# Shaping a minibinder against a restriction endonuclease S subunit

The starting design is a 76-residue minibinder that lays two helices and their connecting loop against a bacterial restriction endonuclease subunit S, or possibly one domain of it.

Target: MSSIKTTEWKVFYLKDLFLPIRGKRLTINDRKKGNIPFITAGENNNGVSDYIDNDVIIYKDKITIDMFCNCFYQPYNFACDDNIIVLDEIDITKNISPFVKLFIVSIISQDKYRFEYGRQYRIKNFNTHQIKLPSTKHGIPDWKFMEDYIKSLKNQIQSLYKNSLETINLTINS

Starting design: MKKKRKDKKERRKKLRKKYRKQPKKLVKKVKKALKKLEKIIKSGTLDFEETRKLIRKLESLLSELEELKEILKILR

The two are predicted to dock like this:
Amino acid sequence: MSSIKTTEWKVFYLKDLFLPIRGKRLTINDRKKGNIPFITAGENNNGVSDYIDNDVIIYKDKITIDMFCNCFYQPYNFACDDNIIVLDEIDITKNISPFVKLFIVSIISQDKYRFEYGRQYRIKNFNTHQIKLPSTKHGIPDWKFMEDYIKSLKNQIQSLYKNSLETINLTINS
Amino acid sequence: MKKKRKDKKERRKKLRKKYRKQPKKLVKKVKKALKKLEKIIKSGTLDFEETRKLIRKLESLLSELEELKEILKILR
Repeated sequence: MSSIKTTEWKVFYLKDLFLPIRGKRLTINDRKKGNIPFITAGENNNGVSDYIDNDVIIYKDKITIDMFCNCFYQPYNFACDDNIIVLDEIDITKNISPFVKLFIVSIISQDKYRFEYGRQYRIKNFNTHQIKLPSTKHGIPDWKFMEDYIKSLKNQIQSLYKNSLETINLTINS
Repeated sequence: MKKKRKDKKERRKKLRKKYRKQPKKLVKKVKKALKKLEKIIKSGTLDFEETRKLIRKLESLLSELEELKEILKILR
């Protein structure tokens, strides 16, 4: 993927792009089994540790950051524990696509190394968190560049996956 | 003269024996890389550098496998 480098990268505060919403505690003993993914802190399974049916606040299609700075795009309806920050869209981000959200997730995730062993990611960290994003000539995030980049990468992956399976088949069958 | 012809044939047999198992090794590596790529596709997160490295590795493995198939065809 040789990208066209026509866009400049600039620093943005996360707080200028999203509003942070802290989840609400729901202990394992209080959880009712159901179909709603429940997000807790951890690297595995996109942060999904349970499926619940509790009458709690439900979020839809949001980015989550846990206390270890594990960052995920949650492309469904979900609930989350109190050590999860949900990134709520504001005017500048209200129309960003799932592809742009995944790009932003990838950038935020590059900072995970700062939060190992007893150093937790909390609202205060969110309030000072800076990320570099592709920028337009007007100094705002270049949503189109981010979307095209992710689409192009996913298309490349899909094509490569198909070619690999075909090559394996031809090798095995000759 | 005849000695040289016989040595050439013997060398071909040695090379063919050396390379006959290598396609299976490469297929294993390709399958391992595909499993990693599948996890990346299903995940709600993405490491750009890790993904690019994996793509390049898989492309290299496929190219190596194609090259090896041509060598074995010539040594037939």

Both binder helices lie along the target helix running from about Tyr149 to Thr171. The binder's loop hydrogen-bonds to the target's Asn46, Cys71, Tyr73, Ser106 and Ser109, and the binder's Phe48 sits among the target's Phe103, Ser106, Tyr149 and Ile150.

All structures and binding effects here come from computation, not experiment. Each round mutates the template, meaning the best design so far, and is compared with it.

## Round 1

What does E59K do in the binder's second helix?

Prediction: It scores level with the template. Lysine rests on the target's Leu160 just as glutamate does, suggesting that charge matters little here.

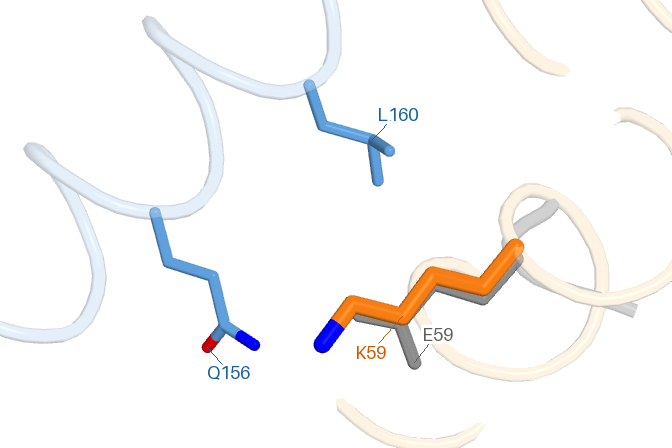
E59K beside Gln156 and Leu160, with the old side chain gray, the new one orange and target residues blue. Here and below, any dashes link polar atoms that lie close in one sampled model; the discussion ignores those that don't recur across predictions.

## Round 2

How does F48W fare?

Prediction: It scores below the template. Tryptophan keeps phenylalanine's partners and adds the target's Ile4 and Ile107, but the binder's Leu46 loses its backbone hydrogen bond to the target's Ser106. The larger ring may displace the loop.

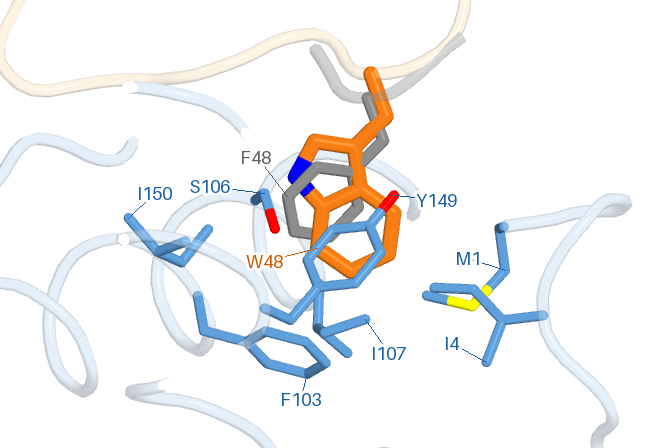
F48W among the target's Ile4, Phe103, Ser106, Ile107, Tyr149 and Ile150.

## Round 3

What comes of T51H + L58W + K69N?

Prediction: The design falls far below the template and cannot be placed reliably on the target. Originally, the binder's Thr51 and Leu58 meet the target's Leu153 and Leu160, while Lys69 is peripheral. Bulky rings could crowd the helices, but no single mutation can be blamed.

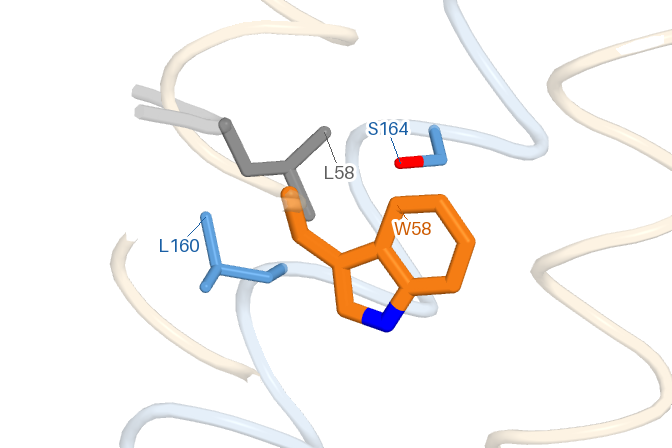
L58W with the target's Leu160 and Ser164.

## Round 4

And V30E + S43Y + I55M?

Prediction: This trio scores far below the template, with no trustworthy binding arrangement. The binder's Val30 normally covers the target's Ile168, Ser43 grazes its Asn46, and Ile55 meets its Gln156, Ile157 and Leu160. Charge against Ile168 is one possible cause, untested alone.

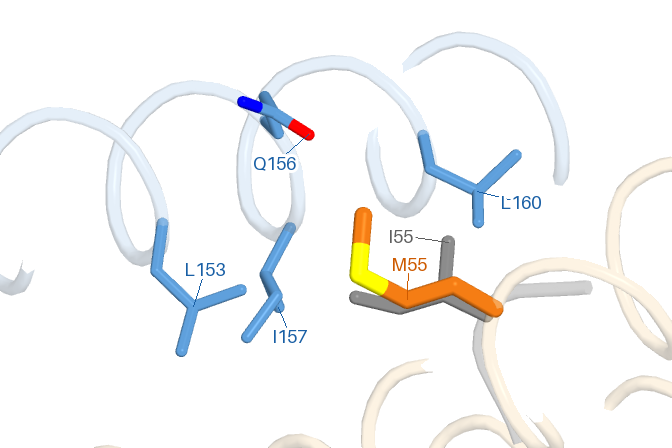
I55M with the target's Leu153, Gln156, Ile157 and Leu160.

## Round 5

What happens with L58M?

Prediction: The score holds about steady. Methionine, similarly hydrophobic, keeps leucine's contact with the target's Leu160. The binder's Ile55 and Ile62-to-be position, here Leu62, lose the target's Gln156 and Thr167 respectively, at no evident cost.

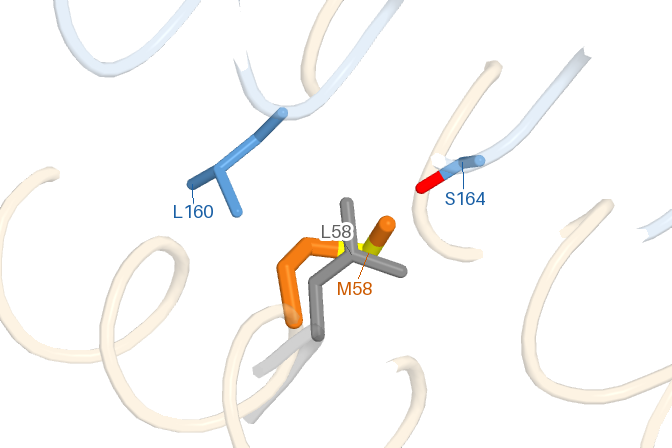
L58M near the target's Leu160 and Ser164.

## Round 6

How does E38S + I41N + K69E compare?

Prediction: It ties with the template. The binder's Asn41 retains the target's Ile157 and adds hydrogen bonds to its Lys154, Glu69 bonds to its Thr171, and position 38 still only brushes its Tyr161. The binder's Arg52 loses its bond to the target's Tyr149. New hydrogen bonds may gain little where they merely replace bonds to water.

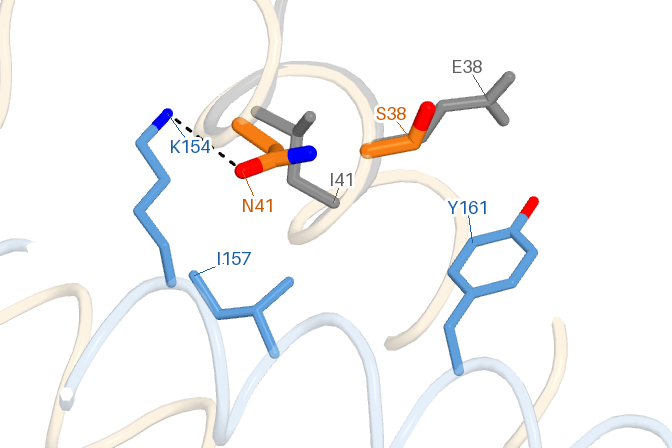
I41N and E38S with the target's Lys154, Ile157 and Tyr161.

## Round 7

What about E59R?

Prediction: It scores about the same as the template. Arginine stays on the target's Leu160 and hydrogen-bonds to its Gln156, which the binder's Ile55 no longer contacts. One interaction seems to replace another.

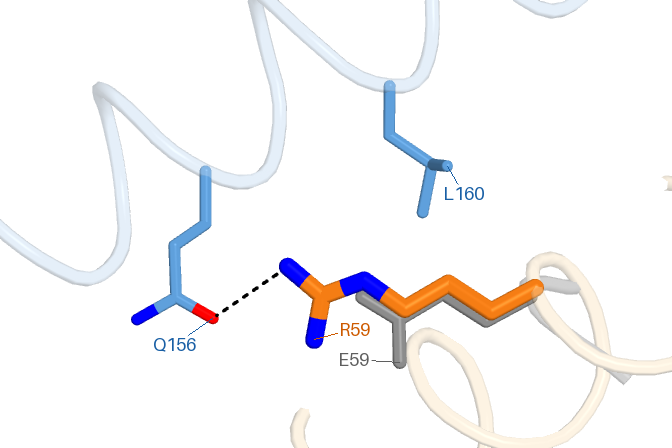
E59R beside the target's Gln156 and Leu160.

## Round 8

What does K69F bring?

Prediction: The score is essentially unchanged. Lysine only skims the target's Leu170 and Thr171, whereas phenylalanine lies against its Leu170 and Ser174. Packing this near the edge apparently adds little.

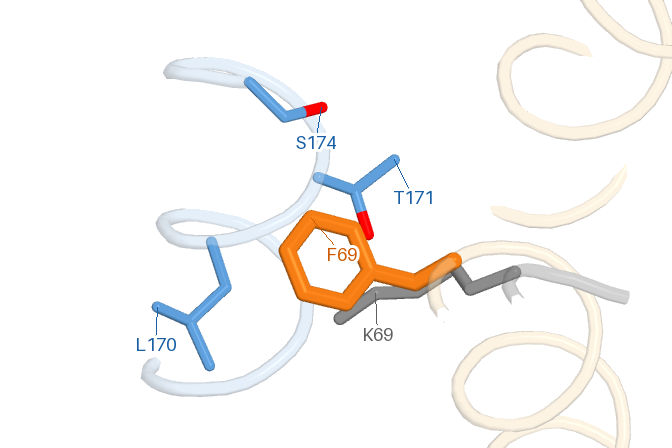
K69F with the target's Leu170, Thr171 and Ser174.

## Round 9

How does P23E play out in the first helix?

Prediction: It scores above the template and replaces it. Glutamate settles against the target's Thr171, which proline hardly reaches. The binder's Leu34, Leu37 and Thr51 gain the target's Leu165, Tyr161 and Ile157 respectively, while Val27 loses Ile168 and Ile55 loses Ile157. Removing proline, which lacks a backbone NH, may let the helix seat differently.

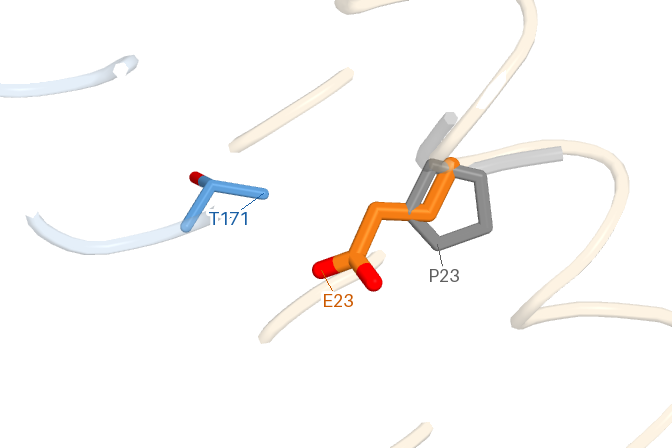
P23E beside the target's Thr171.

## Round 10

What does L46T do in the loop?

Prediction: The score drops far below the template's. Threonine keeps the backbone bond to the target's Ser106 but loses leucine's packing on its Leu102, and the binder's Leu58 leaves the target's Ser164. A short, polar side chain probably underfills this hydrophobic spot.

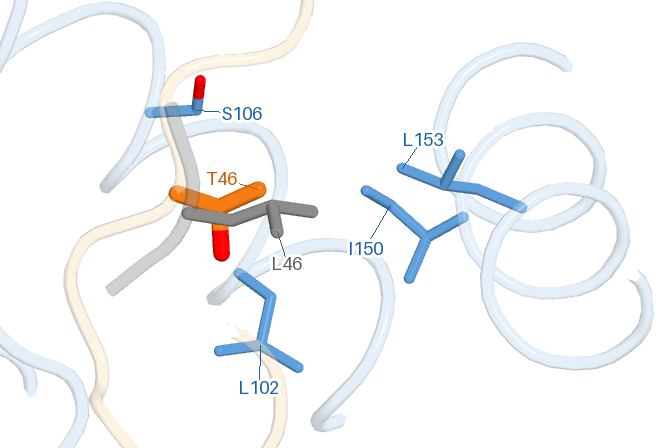
L46T among the target's Leu102, Ser106, Ile150 and Leu153.

## Round 11

And L46N?

Prediction: It scores far below the template. Asparagine gives up leucine's interactions and only grazes the target's Val105 and Ser106. The binder's Gly44 and Thr45 also lose their bonds to the target's Asn46, Tyr73 and Cys71, suggesting that this side chain holds the loop in place.

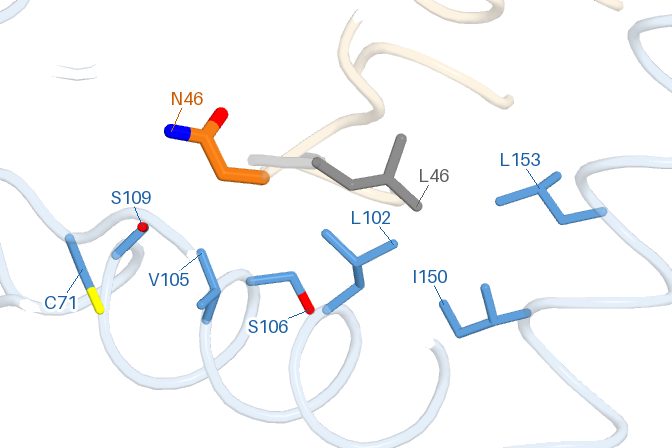
L46N near the target's Cys71, Leu102, Val105 and Ser106.

## Round 12

Where does L34M + I41L + L62I land?

Prediction: It scores above the template and is carried forward. The binder's Leu41 extends from the target's Ile157 to its Lys154 and Gln158, while Met34 and Ile62 keep their predecessors' partners. Binder Ile55 and Leu65 gain target Ile157 and Thr167, as binder Leu37 and Thr51 lose target Tyr161 and Ile157. A better hydrophobic fit is plausible, but the credit belongs to the set.

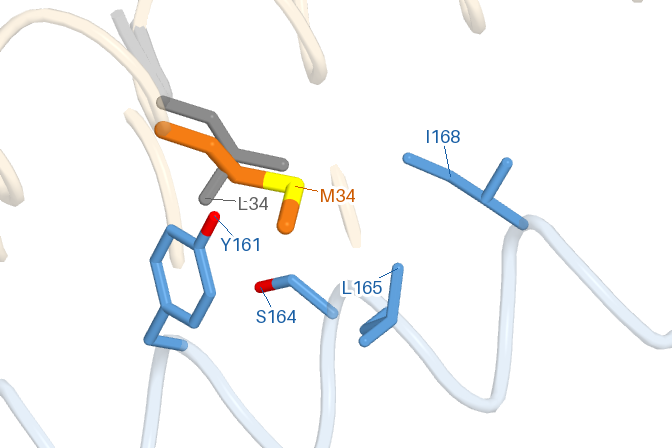
L34M with the target's Tyr161, Ser164, Leu165 and Ile168.

## Round 13

What follows from L46M?

Prediction: It scores on a par with the template. Methionine preserves the backbone bond to the target's Ser106 and packs against its Leu153 instead of Leu102. Given threonine and asparagine's results, a sizeable nonpolar side chain seems to matter more than its exact partner.

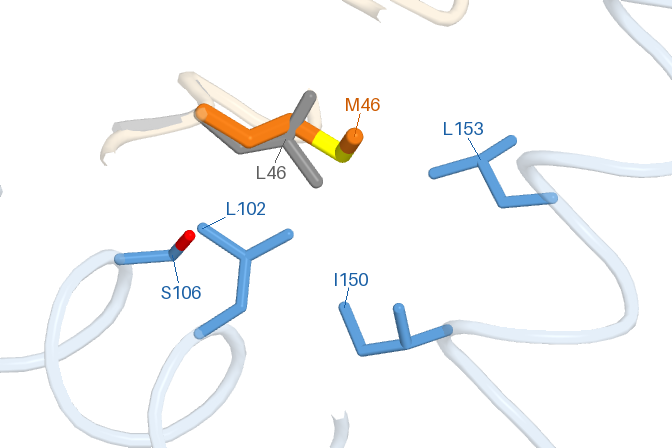
L46M among the target's Leu102, Ser106, Ile150 and Leu153.

## Round 14

How does E59T do?

Prediction: The score barely moves. Threonine largely gives up glutamate's contact with the target's Leu160, while the binder's Thr45 picks up a bond to the target's Ser109. Position 59 appears to carry little of the interface.

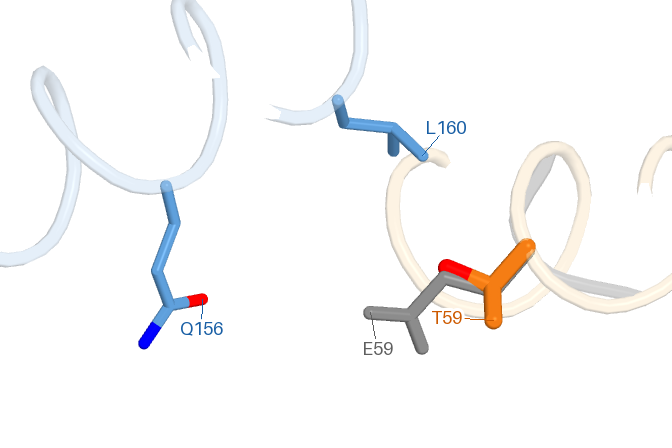
E59T near the target's Gln156 and Leu160.

## Round 15

What is the effect of G44N + E66K + R76K?

Prediction: The combination scores below the template. The binder's Asn44 packs against the target's Asn46, Tyr73 and Pro75, keeping the backbone bond to Tyr73 but losing the one to Asn46. Binder Lys66 and Phe48 gain target Thr167 and Leu153, and position 76 loses its faint touch on target Ser174. The loop may prefer glycine's flexibility, though that mutation is not isolated.

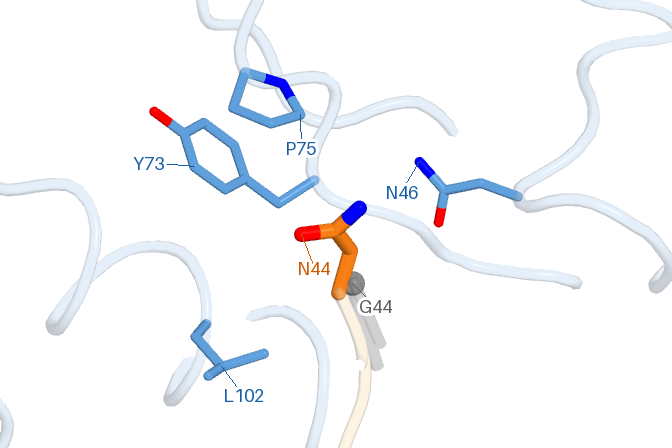
G44N with the target's Asn46, Tyr73 and Pro75.

## Round 16

What does T45I change?

Prediction: It ends up far below the template. Threonine bonds to the backbone of the target's Cys71 and rests on its Phe72; isoleucine, lacking the hydroxyl, makes no lasting contact. The binder's Gly44 loses both hydrogen bonds and Leu46 leaves the target's Leu102, although Phe48 gains its Leu153. The hydroxyl likely anchors the loop.

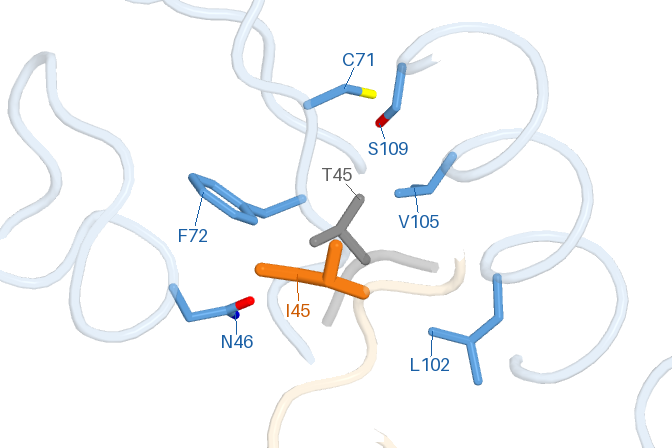
T45I near the target's Asn46, Cys71, Phe72 and Ser109.

## Round 17

How does L65F compare?

Prediction: It scores level with the template. Phenylalanine reaches beyond leucine's partner, the target's Thr167, to its Ile168 and Thr171, but the binder's Ile62 loses Thr167. The changes may offset each other.

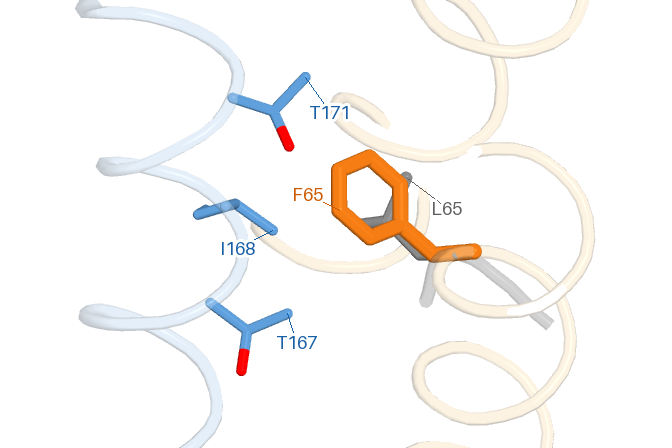
L65F with the target's Thr167, Ile168 and Thr171.

## What the target wants

The best design carries P23E + L34M + I41L + L62I. It scores far above the start, with a confidently predicted interface.

Final design: MKKKRKDKKERRKKLRKKYRKQEKKLVKKVKKAMKKLEKILKSGTLDFEETRKLIRKLESLISELEELKEILKILR

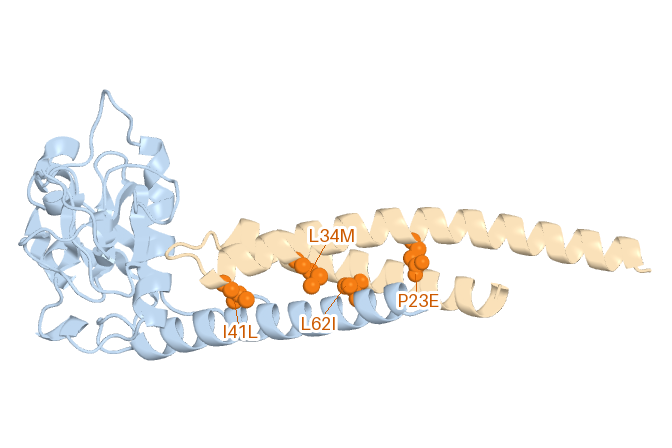
The final complex, with the target pale blue, the binder pale orange and mutated side chains as orange spheres.

The predictions favor preserving the binder's loop: threonine at 45 to bond with the target's Cys71, leucine or methionine at 46 for hydrophobic packing, and probably glycine at 44. At neighbouring position 48, phenylalanine is preferred to tryptophan.

Along the target's long helix, they favor medium-sized nonpolar side chains at binder positions 30, 34, 41, 55, 58 and 62, though this evidence comes mostly from combined mutations, and one combination tolerates asparagine at 41. Glutamate is preferred to proline at 23, while 59, 65 and 69 allow some variety.

The clearest things to avoid are a short polar residue at 46 and the loss of the hydroxyl at 45. Extra contacts alone do not ensure stronger predicted binding, especially when they come at the expense of the loop's hydrogen bonds.